# Nanobody changes at an RND efflux permease interface

The target is a sequence from an Enterobacteriaceae efflux RND transporter permease subunit: RSEQSQITARFKLSKNPEAAAADVRDRVSRVRARLPDAIDEPVIAKVEADATPTVWLAFSSETLSPLEITDLINRIVKPRLQTVPGVAEVNV

The starting binder is a 126-residue nanobody: QVQLVESGGGLVQAGDSLRLSCAASGRTSRIYGMGWFRQALGKEREFVAVIFKIGGQTYYTDSVKGRFTISRDNAKNTVYLQMNSLKPEDTAVYYCARIRNALFVDVSNPDDYDYWGQGTQVTVSS

Predicted structure:
């Protein structure tokens, strides 16, 4: 049974939605090597909410608990997403 | 494989409410999110709402914000769309769909959903 955790990056209104999604995907692919092998390939979803570009990501594992996955996201993924050009907010 | 079955459509007056249901069966453990789309006569399918399994985040197209609410019951593998303050322009066939299991998806793009229900007609008369 697979466990999951998620993180959301919300962008400034001026950011192009396609560029936001592409930037997040590129950044996540670079950070993937820093995550343990127990983390599966993430699901990355482009969302346009309240006219703001938003990218939702889910990370899953068949061996790690939700708390362990969330900890990895907070320590490894969140800092890397916060530096994406145009990011206004990153929430776990 | 996943099967989706919508129900709850019908003919109502403007201002009325309806609740649509989407029951999922089959291999539901791989469902990351579910969305509702609608298709008015002569138009393309349009995104209405999406709910993600983890965290329960919901997102809506602008024209339904404040009137429609998407929710889920994980125990029943069922997603709901509560439609309040219905307008004639909400008339359409409503479809539920599962987000495609892929590295990258756009929740507003119908091509990024891999399983679809048969649709349920909602007609709002003025």

The site centers on the target's strand V43–V47, with nearby strand residues Q4–Q6 and W56, flanking loops, and a helix bearing E18, A21 and R25. The nanobody's CDR3 pairs with that strand through backbone hydrogen bonds, while CDR1 and CDR2 add side-chain contacts. Numbering runs sequentially along each chain, without an antibody scheme.

All structures and binding outcomes here are computed predictions, not measured results. Each mutant is made from the best design so far and compared with it.

## Q57P

Q57P in CDR2 scores about level with the starting design. The glutamine only grazes target Q6, T8 and W56, and proline still brushes Q6 and W56, so there may be little to lose. Q57 stays.

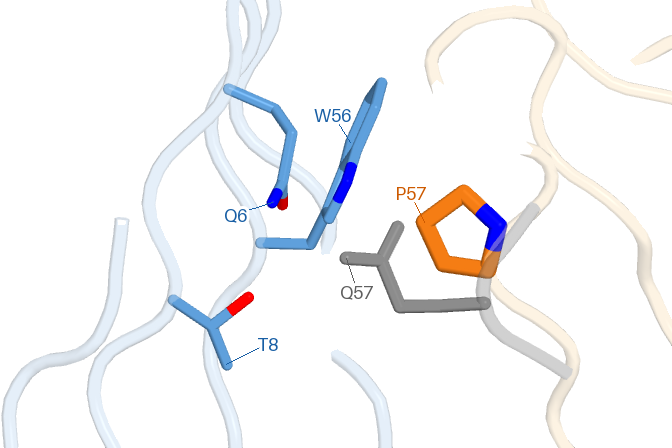
Q57P near target Q6, T8 and W56, with the old side chain gray, the new one orange and target residues blue. Here and below, any dashes link polar atoms that lie close in one sampled model; the text goes by what most predictions agree on, which may be fewer bonds.

## D106N

D106N in CDR3 leaves predicted affinity essentially unchanged and is not kept. Aspartate forms a salt bridge with target K46 but sits near the like-charged E18. Asparagine loses both the bridge and the repulsion, still touches K46 and hydrogen-bonds to target E48, so the effects may cancel. Elsewhere, binder F47 replaces Y59 against target A49, and binder K65 stops resting on target D50.

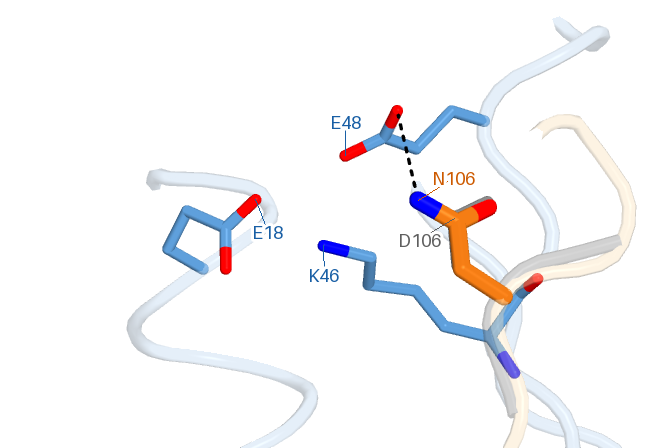
D106N with target E18, K46 and E48.

## N101S

N101S in CDR3 is disfavored by the calculation. The asparagine has no consistent contact with the target, and the serine mutant cannot be placed reliably, so contacts do not explain the loss.

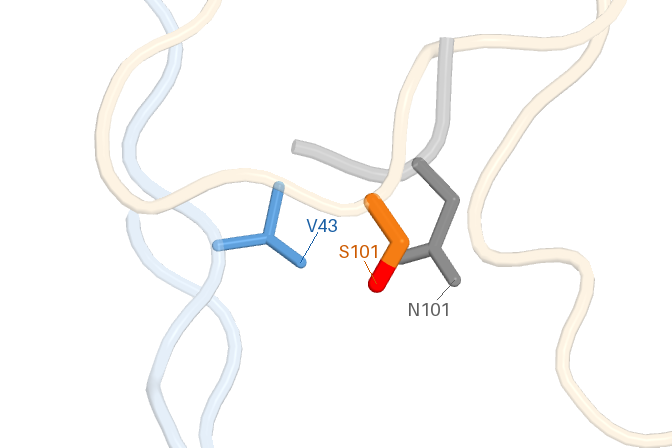
N101S with target V43.

## D106H

D106H is expected to reduce affinity, and its binding mode is uncertain. Asparagine is tolerated here, so losing the salt bridge to target K46 is unlikely to be the whole cause. The bulkier ring may fit poorly.

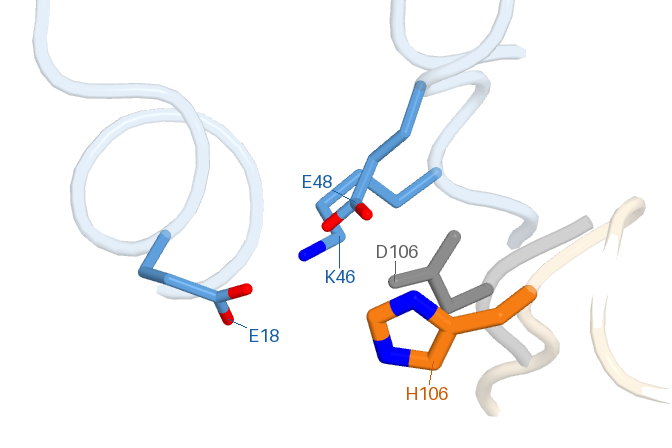
D106H with target E18, K46 and E48.

## A102Y

A102Y in CDR3 scores below the best design so far. Alanine makes only glancing contact with target V43, and the mutant has no dependable bound model. A large ring might disturb the loop just before it pairs with the target's strand.

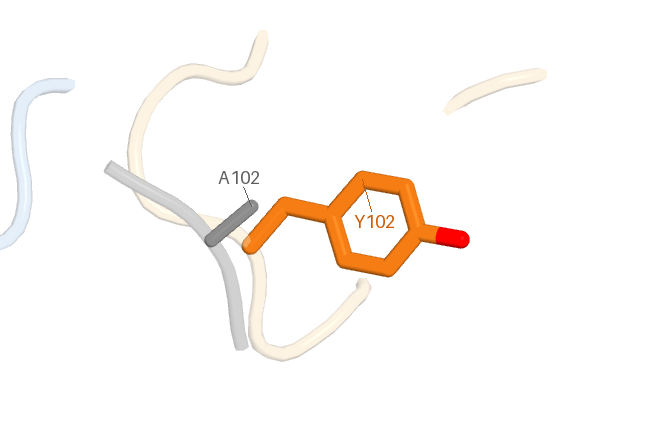
A102Y, with no target residue close enough to draw.

## F52M

The calculation disfavors F52M in CDR2. Phenylalanine lies against a hydrophobic patch formed by target A45, V47 and W56. Methionine is also hydrophobic but flexible, and may replace the flat ring poorly. Its complex is not modelled with confidence.

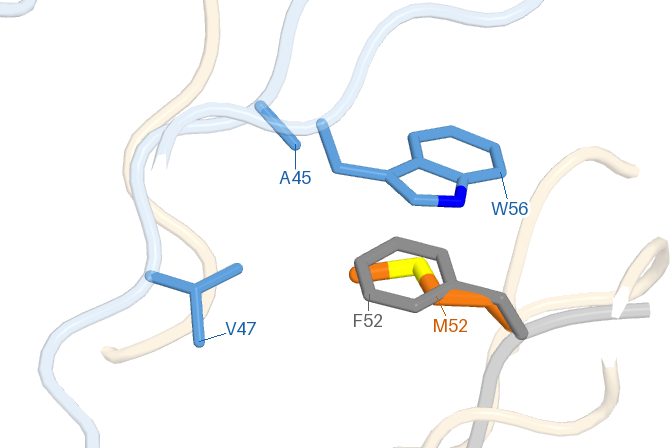
F52M with target A45, V47 and W56.

## I54H

I54H in CDR2 is expected to lower affinity. Isoleucine rests along target Q4, S5 and Q6, whereas the mutant finds no trustworthy placement. Although those neighbors are polar, a branched aliphatic side chain may fit their surface better than an imidazole.

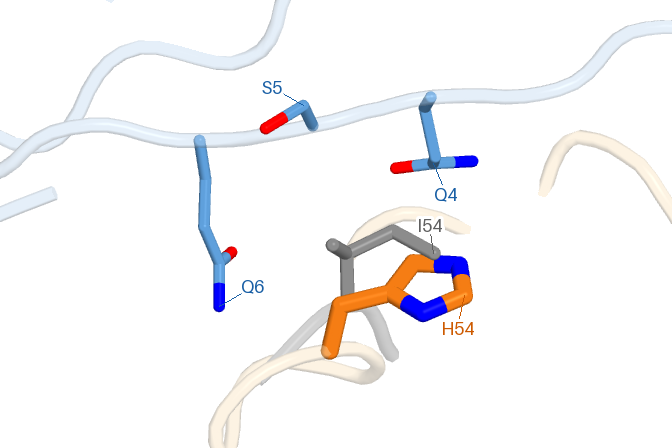
I54H with target Q4, S5 and Q6.

## F52Y

F52Y scores below the best design so far, with no reliable bound arrangement. It keeps the ring and adds only a hydroxyl, which suggests that the space by target A45, V47 and W56 does not welcome extra length or polarity.

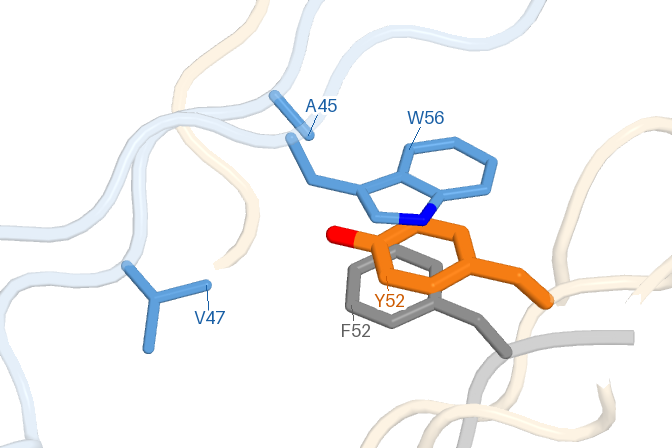
F52Y with target A45, V47 and W56.

## N101E

N101E makes no appreciable difference to the calculation and is set aside. Neither side chain engages the target consistently, though binder L103 gains contact with target E41. Why glutamate is tolerated when serine is not remains unexplained.

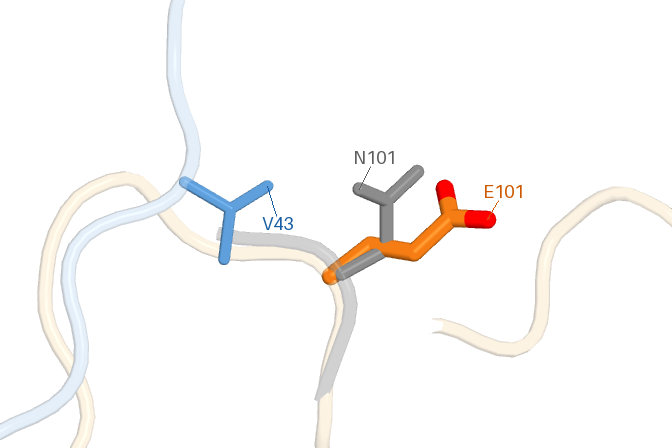
N101E with target V43.

## L103I

L103I in CDR3 scores on a par with the best design so far. The backbone hydrogen bond to target I44 persists, while the side-chain contact moves from target P42 to E41. This exchange of hydrophobic isomers brings no evident benefit, and leucine stays.

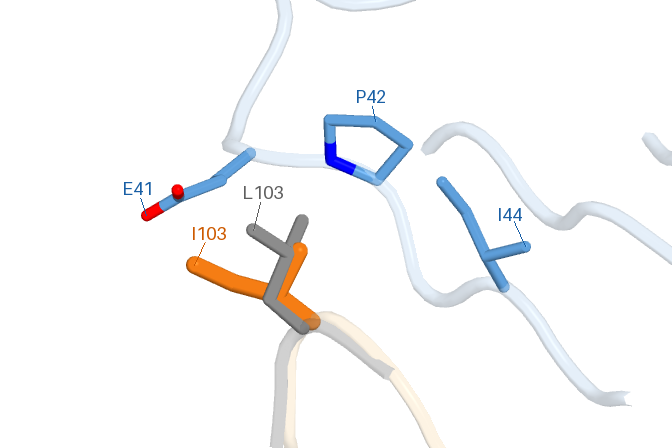
L103I with target E41, P42 and I44.

## F52A

F52A is expected to reduce affinity, and the model cannot settle on a complex. Removing the ring presumably leaves target A45, V47 and W56 poorly covered.

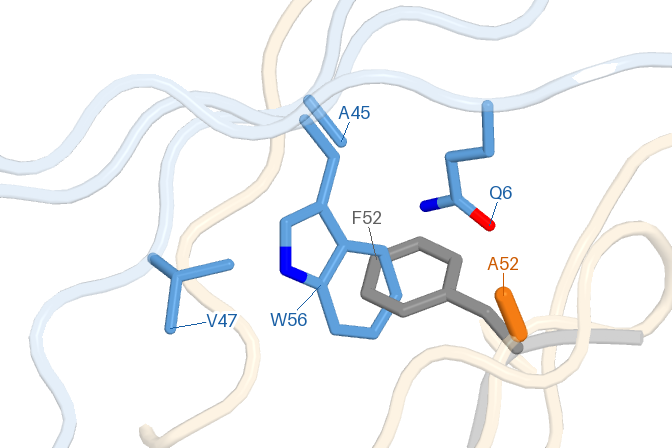
F52A with target Q6, A45, V47 and W56.

## N109D

N109D in CDR3 is neither favored nor disfavored, and is not kept. Neither residue has a lasting target contact, so the new charge has no obvious partner. Binder K65 no longer leans on target D50, at no apparent cost.

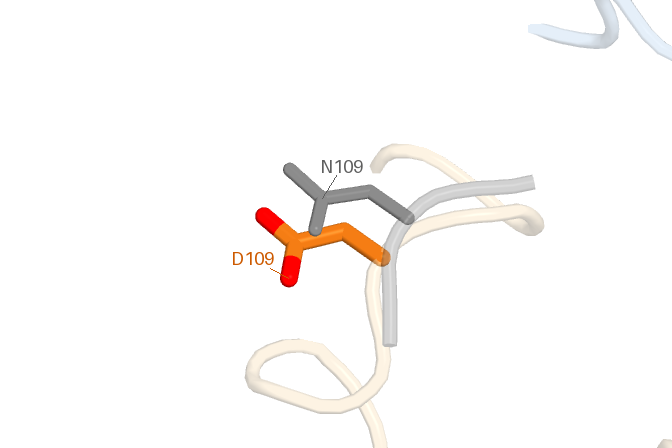
N109D, with no target residue near enough to show.

## V107F

V107F in CDR3 is disfavored by the calculation. Valine hydrogen-bonds through its backbone to target K46 and sits against target V47. The mutant's placement is unresolved, but a large ring could crowd this end of the strand pairing.

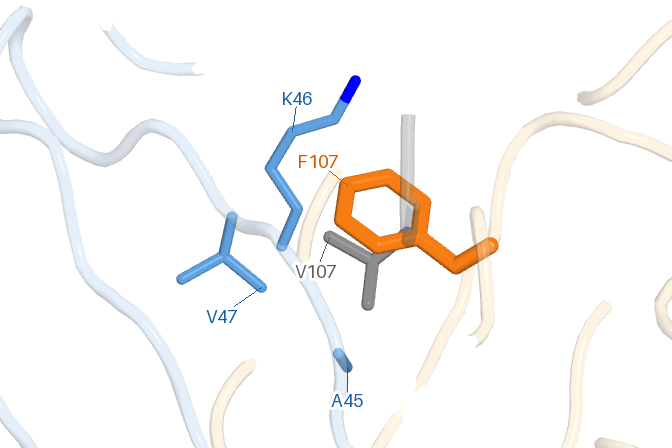
V107F with target A45, K46 and V47.

## F52L

F52L scores below the best design so far and yields no convincing complex. With methionine, tyrosine and alanine also disfavored, the patch at target A45, V47 and W56 seems to need phenylalanine's particular shape as well as its hydrophobicity.

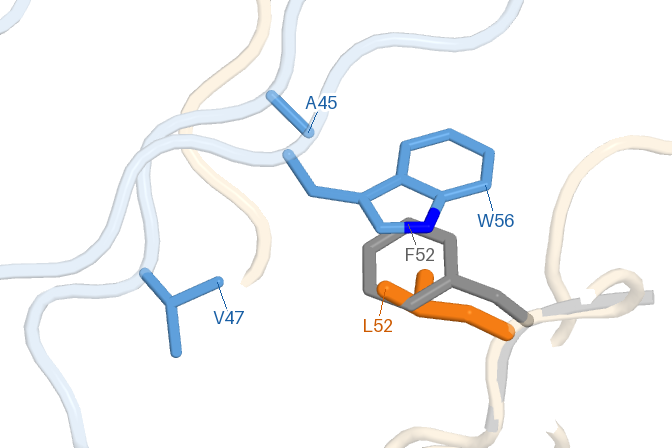
F52L with target A45, V47 and W56.

## L103T

L103T is expected to enhance affinity by a large margin and becomes the best design so far. The backbone bond to target I44 holds, the side-chain contact moves from target P42 to E41, and binder I54 gains contact with target W56.

Isoleucine makes the same move to E41 without benefit, so neither that move nor β-branching alone explains the gain. A smaller, polar side chain may better suit the acidic neighbor, although no hydrogen bond from the threonine hydroxyl to the target is seen.

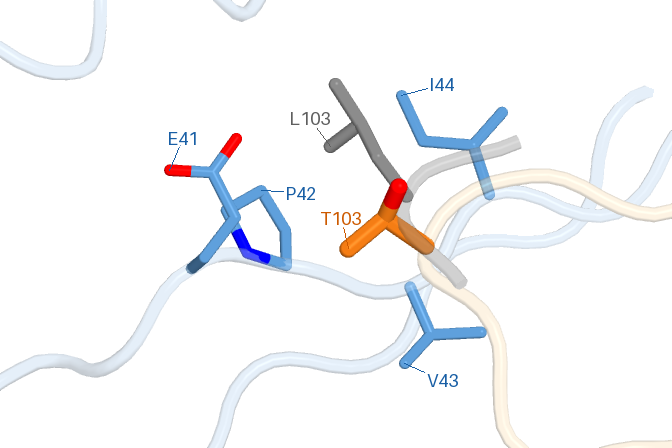
L103T with target E41, P42, V43 and I44.

## F104L

F104L in CDR3, made on the L103T design, is disfavored by the calculation. Phenylalanine spans target A21 and R25 on the helix and I44 and K46 on the strand. Leucine reaches only R25 and I44, and binder I54 loses target W56. The larger ring probably fills the space between helix and strand better.

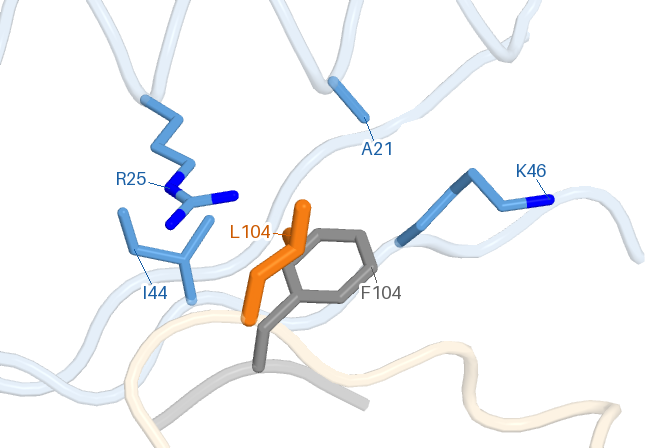
F104L with target A21, R25, I44 and K46.

## Y32R

Y32R in CDR1 scores below the L103T design. Tyrosine there touches target Q4, V43 and A58, while arginine retains only V43. A hydrogen bond from binder Q57 to target W56 also disappears. A flexible, charged side chain seems to cover this uncharged surface less well than a ring.

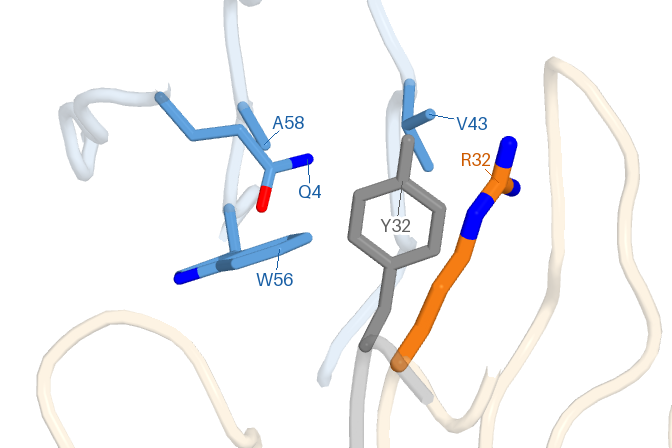
Y32R with target Q4, V43, W56 and A58.

## V105F

V105F in CDR3 is favored by the calculation and is carried forward with L103T. It preserves the backbone bonds to target I44 and K46 and the contact with A45, and the ring also reaches target V43, plausibly burying more hydrophobic surface. Binder Q57 settles against target Q6 and W56, and binder D62 hydrogen-bonds to the backbone of target A51. Binder I54 loses target S5.

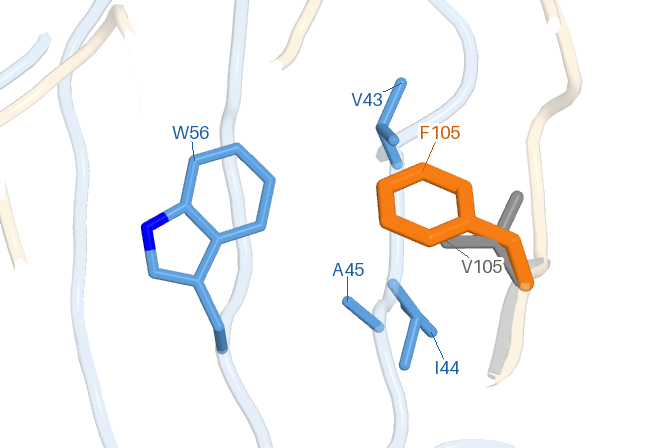
V105F with target V43, I44, A45 and W56.

## The resulting design

The best design overall carries L103T and V105F: QVQLVESGGGLVQAGDSLRLSCAASGRTSRIYGMGWFRQALGKEREFVAVIFKIGGQTYYTDSVKGRFTISRDNAKNTVYLQMNSLKPEDTAVYYCARIRNATFFDVSNPDDYDYWGQGTQVTVSS

It scores far above the starting nanobody, and its predicted interface is moderately confident.

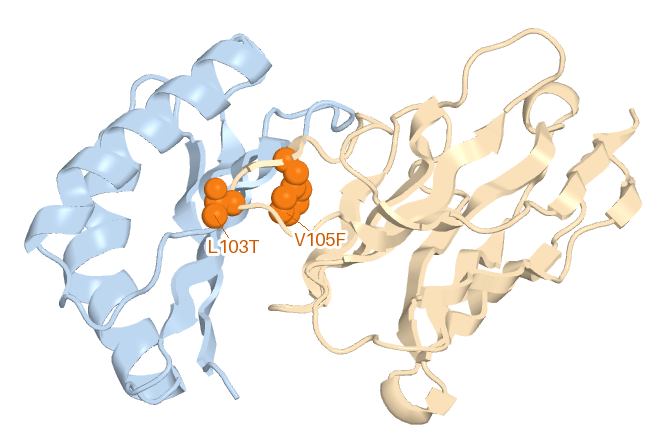
The whole final complex, with the target pale blue, the binder pale orange and side chains that differ from the start as orange spheres.

## What this target wants from a binder

The predictions favor a CDR3 that pairs with the target's strand, with the backbones of binder residues 103, 105 and 107 bonding to target I44 and K46. Along this stretch they favor small, polar threonine at 103 beside target E41, phenylalanine at 104 between helix and strand, phenylalanine at 105 over target V43 and A45, and compact valine at 107 against target V47. Binder position 106 accepts aspartate or asparagine, so its salt bridge appears dispensable.

Outside CDR3, the calculation prefers binder F52 to every replacement tried on the hydrophobic patch around target A45 and W56. It also prefers isoleucine to histidine at binder position 54, and tyrosine to arginine at 32.

The changes to avoid, by these predictions, are large rings at binder positions 102 and 107, histidine at 106, leucine at 104 and, for unclear reasons, serine at 101. Adding negative charge at 101 or 109, which lack consistent target contacts, brings no predicted gain.